# Editing a nanobody against the copper chaperone CopZ

The target, CopZ from Nocardioides: MATTTHTWRVSGMHCTSCSILIDEAVEELDGVTSSTTSLKKKLTTVTLDPAVCEPDRVVDAIRDAGYEATPATEHDLTPTRRSWFRRRATS

The starting nanobody, numbered sequentially rather than by an antibody scheme: DVQLVESGGGLVNPGGSLRLSCAASGRTSILGVMGWFRQAPGKEREFVVAIARRGRTLDAVSLEGRFTISRDNAKNTVYLQINSLRPEDTAVYYCASHRLNEAKDLRNEYDYAYWGQGTLVTVSS

Predicted complex (target, then binder):
Amino acid sequence: MATTTHTWRVSGMHCTSCSILIDEAVEELDGVTSSTTSLKKKLTTVTLDPAVCEPDRVVDAIRDAGYEATPATEHDLTPTRRSWFRRRATS
Amino acid sequence: DVQLVESGGGLVNPGGSLRLSCAASGRTSILGVMGWFRQAPGKEREFVVAIARRGRTLDAVSLEGRFTISRDNAKNTVYLQINSLRPEDTAVYYCASHRLNEAKDLRNEYDYAYWGQGTLVTVSS
Repeated sequence: MATTTHTWRVSGMHCTSCSILIDEAVEELDGVTSSTTSLKKKLTTVTLDPAVCEPDRVVDAIRDAGYEATPATEHDLTPTRRSWFRRRATS
Repeated sequence: DVQLVESGGGLVNPGGSLRLSCAASGRTSILGVMGWFRQAPGKEREFVVAIARRGRTLDAVSLEGRFTISRDNAKNTVYLQINSLRPEDTAVYYCASHRLNEAKDLRNEYDYAYWGQGTLVTVSS
């Protein structure tokens, strides 16, 4: 059984209820093993079996719950240390 | 259609503990996030804790973690463990549930579609 991990930036979250509701909605999809939403980072990370669940189904579930999801950027996925490519040369 | 029945209320001493149960019956497949609210005499009903179908929880910060919710989906039952009881915890405790897929704000009592009759917890002073 092969699973993959996908991360989306989610907008429209304003409280901890939002993160719980997103994870509940995504985890109801067949093929999703887990969903973890960070209100602080505004990110939802999902582990799923791509043979059962296409990642676009996750986007639809988040939208149906009342939020917007777009694919995470490199900035979103970078640890708290800044990306070397985006660092200013003088600082 | 769906019925929620609380049990386990009673009289306890300060510092004591109590475990409340909320049994759901009927068409339980339509139940979503479940939670507990309470209403002390002369006060508005307030949010205590909630638990989602897959076990995620949200509690009222002011209760300092003294209230622990758990859920047994096989038995269609939600539990509330109340520790370090204080006289201020005296209230009628209500079990409530969202309709599946209609939750918006887990702390907002008006978003909960199904309610139990309440069980009284009295903490002596």

All structures and outcomes here come from computed predictions, not from measurements of binding.

## CDR2 and the target's helix

Q: Nanobody residues Gly55 in CDR2 and Asp105 in CDR3 only graze the target, at Glu24 and Ser17 respectively. What do G55N and D105E do?

A: Predicted binding is essentially unchanged, so the starting design remains the current lead. Both replacements stay peripheral, with Glu105 also brushing target Cys15, while binder Leu58 picks up target Thr16.

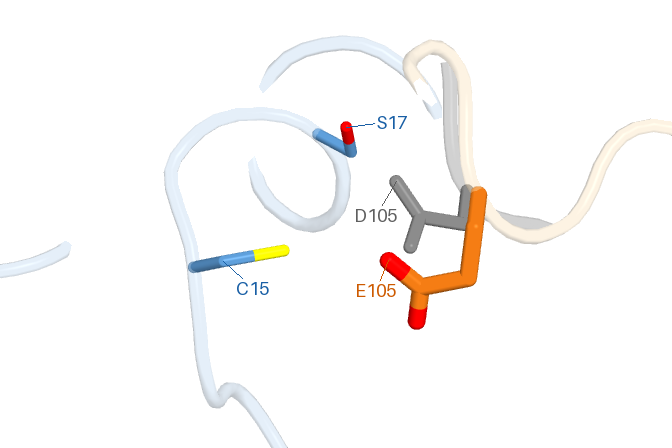
D105E near target Cys15 and Ser17, with the old side chain gray, the new one orange and target residues blue. Only one of the repeated predictions is pictured each time, with dashes for its possible hydrogen bonds; some don't hold up in repeat predictions, and the text doesn't count them.

Q: In CDR2, Arg53's backbone hydrogen-bonds to target Glu24, and Leu58 rests on target Ile20. How about R53D with L58R?

A: This design is far less likely to bind, by the model, and has no reliable pose. Possibly Asp53 is repelled by the acidic helix, or charged Arg58 suits greasy Ile20 poorly.

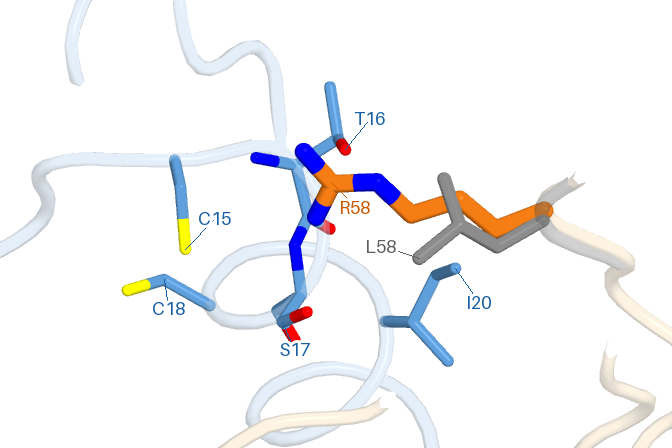
L58R overlaid on the earlier pose, near target Thr16, Ser17 and Ile20.

Q: What if R53K replaces that same arginine, alongside N101K at a CDR3 position with no steady contact?

A: The pair is predicted to boost binding and becomes the current lead. Lys53 lightly touches target Glu24 and Glu28, Lys101 finds no lasting partner, and binder Ala103 leaves target Leu21. The contacts don't explain the gain, though extra positive charge may suit this acidic target.

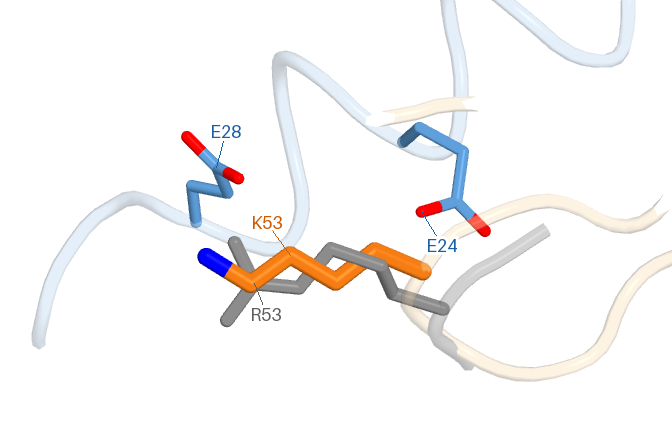
R53K beside target Glu24 and Glu28.

Q: Binder Leu58 now lies against target Thr16 and Ile20, while Ala113 in CDR3 has no regular partner. What follows from L58V and A113D?

A: The design is predicted to bind worse. Val58 keeps Ile20 but loses Thr16, and Asp113 stays out of contact. Shorter reach or added negative charge could be responsible.

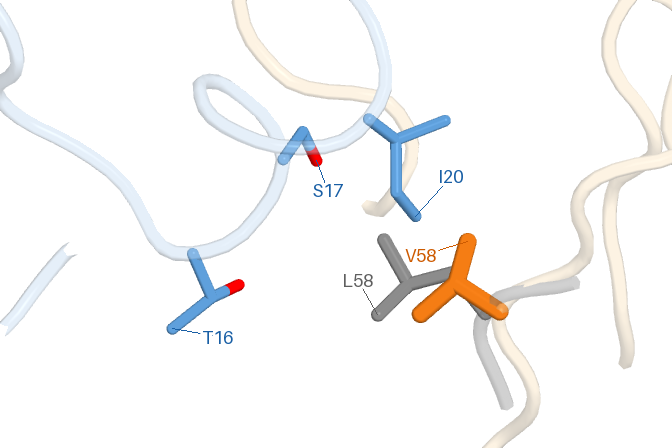
L58V near target Thr16, Ser17 and Ile20.

## Where CDR2 and CDR3 meet the target

Q: CDR3's Leu106 nestles against target Ser17, Ile20 and Leu21, with a backbone hydrogen bond to Ser17. What happens with L106Y and L58W, which also replaces the other leucine on Ile20?

A: Predicted binding falls sharply, leaving no dependable pose. Two large rings may crowd this stretch of helix.

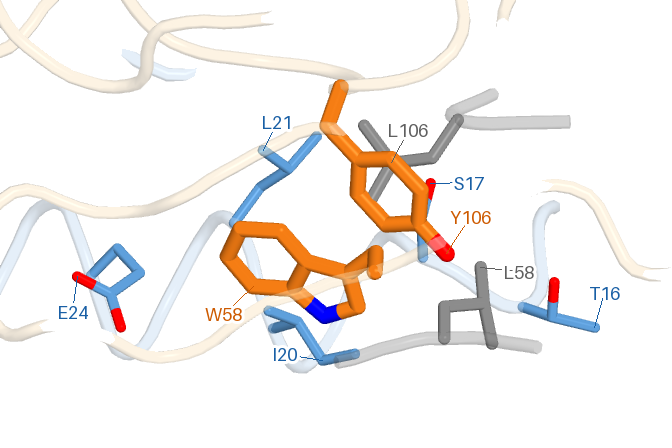
L106Y and L58W around target Thr16, Ser17, Ile20 and Leu21.

Q: CDR2's Thr57 skims target Ile20. CDR3's Lys104 leans on target Gly66 and Tyr67, hydrogen-bonding to Gly66's backbone. How do T57I and K104V fare?

A: They are predicted to diminish binding. Ile57 still only skims Ile20, while Val104 loses the hydrogen bond and just brushes target Ser17, Leu21 and Tyr67. Neither greasy replacement packs closely, which may leave the loss uncompensated.

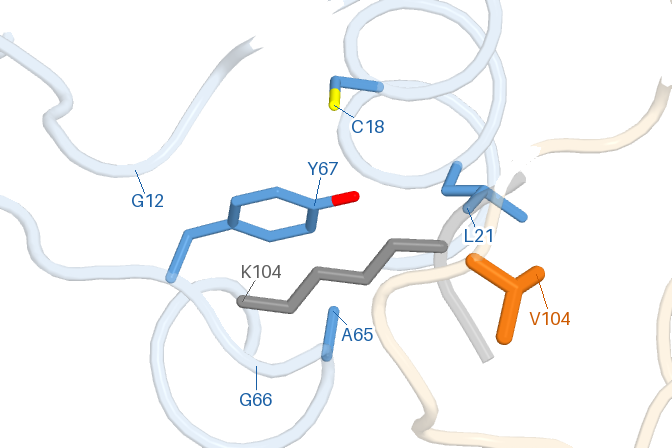
K104V near target Leu21, Gly66 and Tyr67.

Q: CDR2's Arg56 contacts target Ile20 and Asp23, forms salt bridges with Glu24 and Glu27, and hydrogen-bonds to Ser35's backbone. What about R56F, plus D105Y at the fringe near target Ser17?

A: The model finds binding much less likely and settles on no convincing pose. Phenylalanine can supply neither the charge nor the hydrogen bond, a plausible cause, although Tyr105 may contribute.

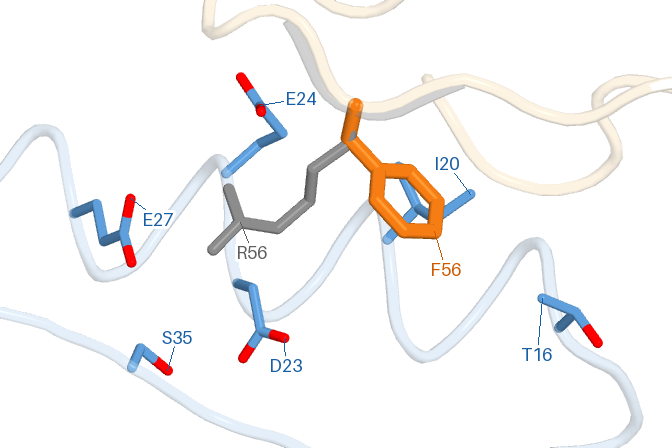
R56F overlaid on the earlier pose, near target Asp23, Glu24, Glu27 and Ser35.

Q: CDR2's Arg54 lies along target Glu24 and Glu27, its backbone bonded to Glu24, and CDR3's His98 touches target Leu21. What comes of R54M and H98Q?

A: Binding is predicted to be worse. Met54 keeps the backbone bond but trades Glu27 for Glu28, and Gln98 leaves Leu21. Binder Asp105 gains a hydrogen bond to Ser17, while Arg56 loses its Glu24 salt bridge. Less positive charge beside the glutamates may be the cost.

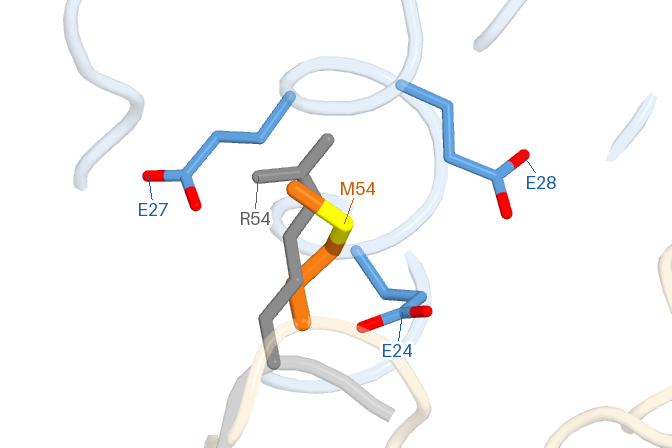
R54M beside target Glu24, Glu27 and Glu28.

Q: And if R54Q changes that arginine, while L106F changes the leucine on target Ser17, Ile20 and Leu21?

A: This design is less likely to bind, by the model. Phe106 retains the leucine's contacts, and Gln54 holds Glu24 but loses Glu27. As with methionine, the missing charge at 54 is a reasonable suspect.

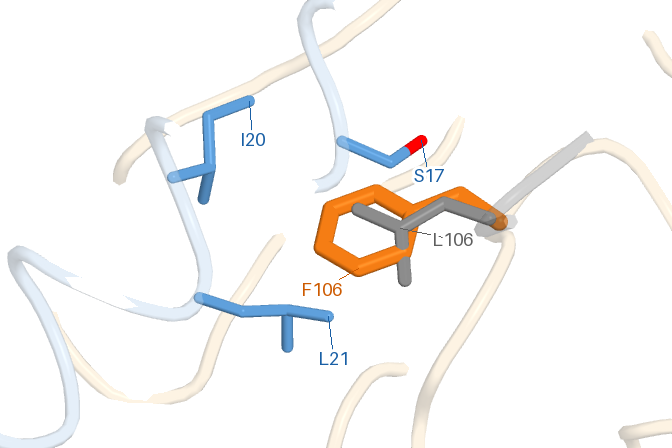
L106F against target Ser17, Ile20 and Leu21.

Q: Binder Thr57 sits at the edge of target Ile20, and Leu106 lies firmly against it. What do T57L and L106Q bring?

A: They are predicted to diminish binding greatly, and no trustworthy pose emerges. Polar glutamine probably matches Ile20 and Leu21 poorly, though Leu57 cannot be cleared.

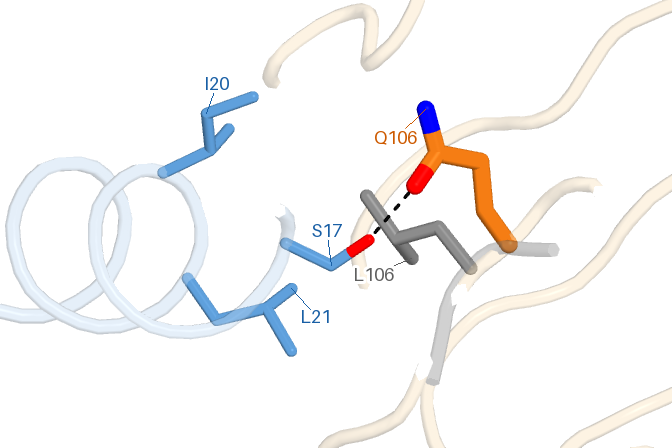
L106Q near target Ser17, Ile20 and Leu21.

## CDR3, the helix and the Gly66 loop

Q: Binder His98 touches target Leu21, and Lys104 holds the target's Gly66 and Tyr67. How does the design respond to H98R and K104A?

A: It is predicted to bind better and takes over as the current lead. Arg98 only grazes Leu21, and Ala104 brushes Ser17, Leu21 and Tyr67. Elsewhere, binder Leu100 settles onto target Glu24 and Glu28, and Arg56 packs against Glu24. The loop may be reseating. Valine at 104 made the same light contacts in a poorer design, so alanine's size or the accompanying edits may make the difference.

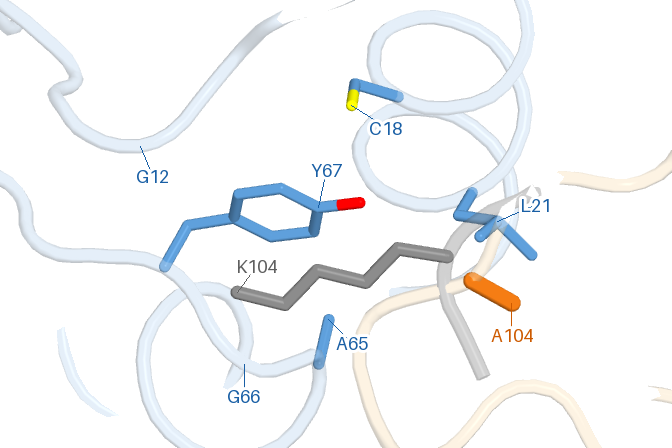
K104A near target Leu21, Gly66 and Tyr67.

Q: Binder Leu100 now covers target Glu24 and Glu28, which Lys53 touches lightly. What is the effect of L100R with the reversion K53R?

A: Predicted binding drops steeply, with no credible pose. Arg53 was tolerated at the start, so suspicion leans toward Arg100. Despite the nearby acids, this spot may need leucine's shape more than another charge.

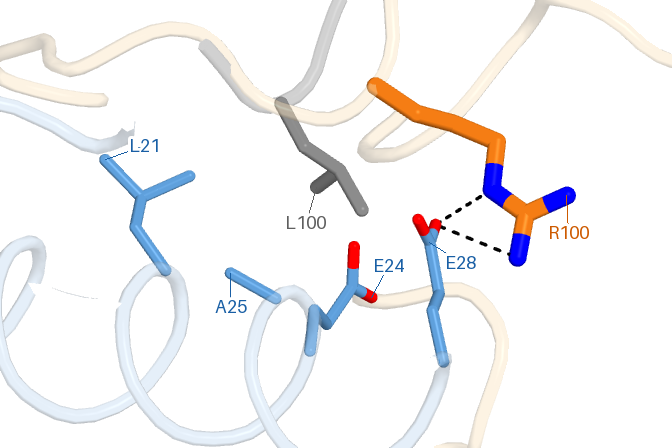
L100R near target Leu21, Glu24, Ala25 and Glu28.

Q: In CDR3, Arg99 has no steady partner, and Glu102 shares a backbone-to-backbone hydrogen bond with target Asp64. Where do R99S and E102G lead?

A: Together they are predicted to boost binding, making this design the current lead. Gly102 bonds to the backbones of both Asp64 and Ala65. Ser99 makes no stable contact, and binder Arg56 loses a salt bridge to target Asp23. Glycine may let the loop fit closer while removing an acid beside Asp64, but its share is not isolated.

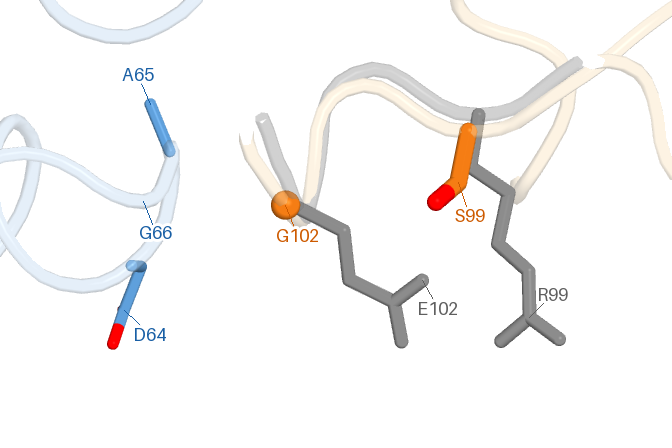
E102G and R99S, with target Asp64, Ala65 and Gly66.

## CDR2 around Glu24

Q: Binder Arg56 still bridges to target Glu24 and Glu27 and bonds to Ser35, while Thr57 skims Ile20. What about R56W and T57M?

A: The design is predicted to bind far worse. Trp56 keeps only Ile20, and Met57 grazes Ser17 and Ile20. A few contacts appear, including binder Asp59's backbone bond to Ser17, but Lys53 loses a salt bridge to Glu28, Arg54 leaves Glu27, and Ala103 leaves Gly66. Losing Arg56's polar network probably unsettles the whole fit.

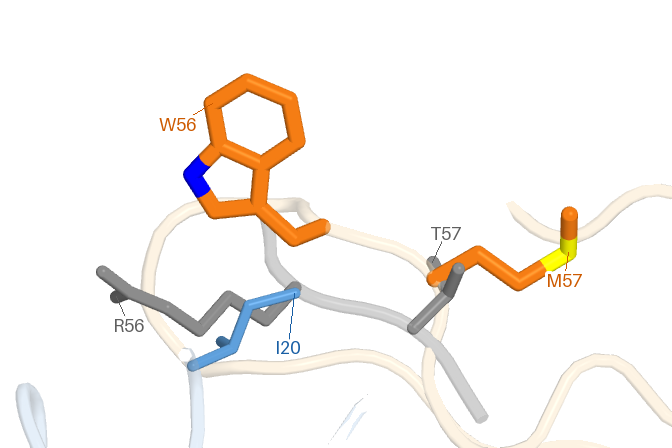
R56W and T57M near target Ile20, with the old binder overlaid on the new pose.

Q: Binder Ala52 sits against target Glu24, which Gly55 just brushes. How do A52D and G55Y perform?

A: Binding becomes much less likely, by the model, and the pose is uncertain. Asp52 would put like charges together, and Tyr55 may be too bulky.

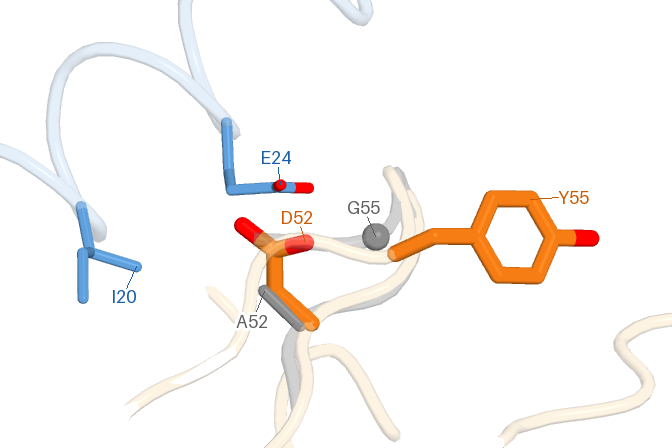
A52D and G55Y overlaid on the earlier pose, near target Ile20 and Glu24.

Q: What if G55Y is paired instead with R54Y, replacing the arginine along target Glu24 and Glu27?

A: Again the design is predicted to bind much worse, without a reliable pose. Lost charge at 54 may matter, as may bulk at 55, where the smaller asparagine was tolerated.

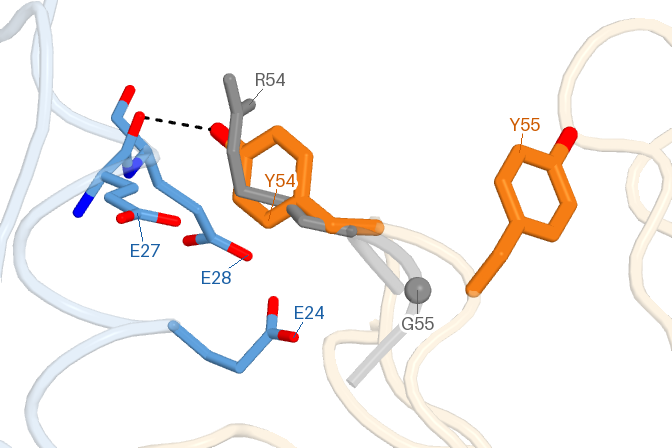
R54Y and G55Y near target Glu24, Glu27 and Glu28.

## What CopZ wants from a binder

The best design carries R53K, H98R, R99S, N101K, E102G and K104A. It is predicted to bind far better than the start, with a confidently modelled interface.

Its sequence: DVQLVESGGGLVNPGGSLRLSCAASGRTSILGVMGWFRQAPGKEREFVVAIAKRGRTLDAVSLEGRFTISRDNAKNTVYLQINSLRPEDTAVYYCASRSLKGAADLRNEYDYAYWGQGTLVTVSS

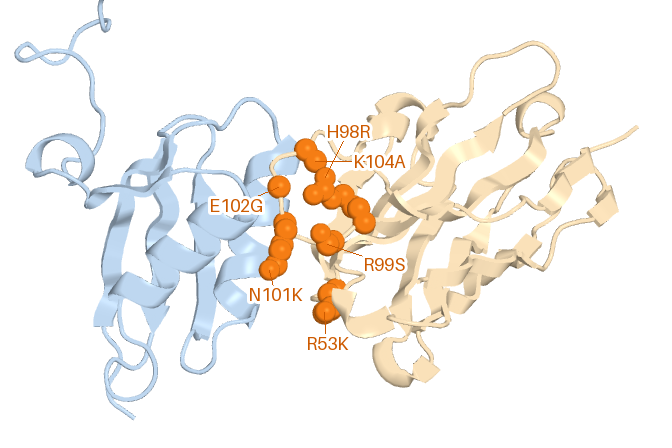
The final complex, with the target pale blue, the binder pale orange and changed side chains as orange spheres.

The predictions favor a positively charged CDR2 facing the target's acidic helix: Lys53 at Glu28, Arg54 along Glu24 and Glu27, and Arg56 bridging to those two while bonding to Ser35's backbone. Small Ala52 fits against Glu24.

In CDR3, they favor Leu106 on target Ser17, Ile20 and Leu21, and Leu100 across Glu24 and Glu28. Small residues suit 102 to 104, where Gly102 and Ala103 make backbone bonds to the target's Asp64–Ala65 stretch and Ala103 rests on Gly66 and Tyr67.

Because edits came in pairs, individual blame remains an inference. Still, the predictions argue against acids at binder positions 52 and 53, uncharged replacements at 54 and 56, tyrosine at 55, and swapping out the leucines at 58, 100 and 106.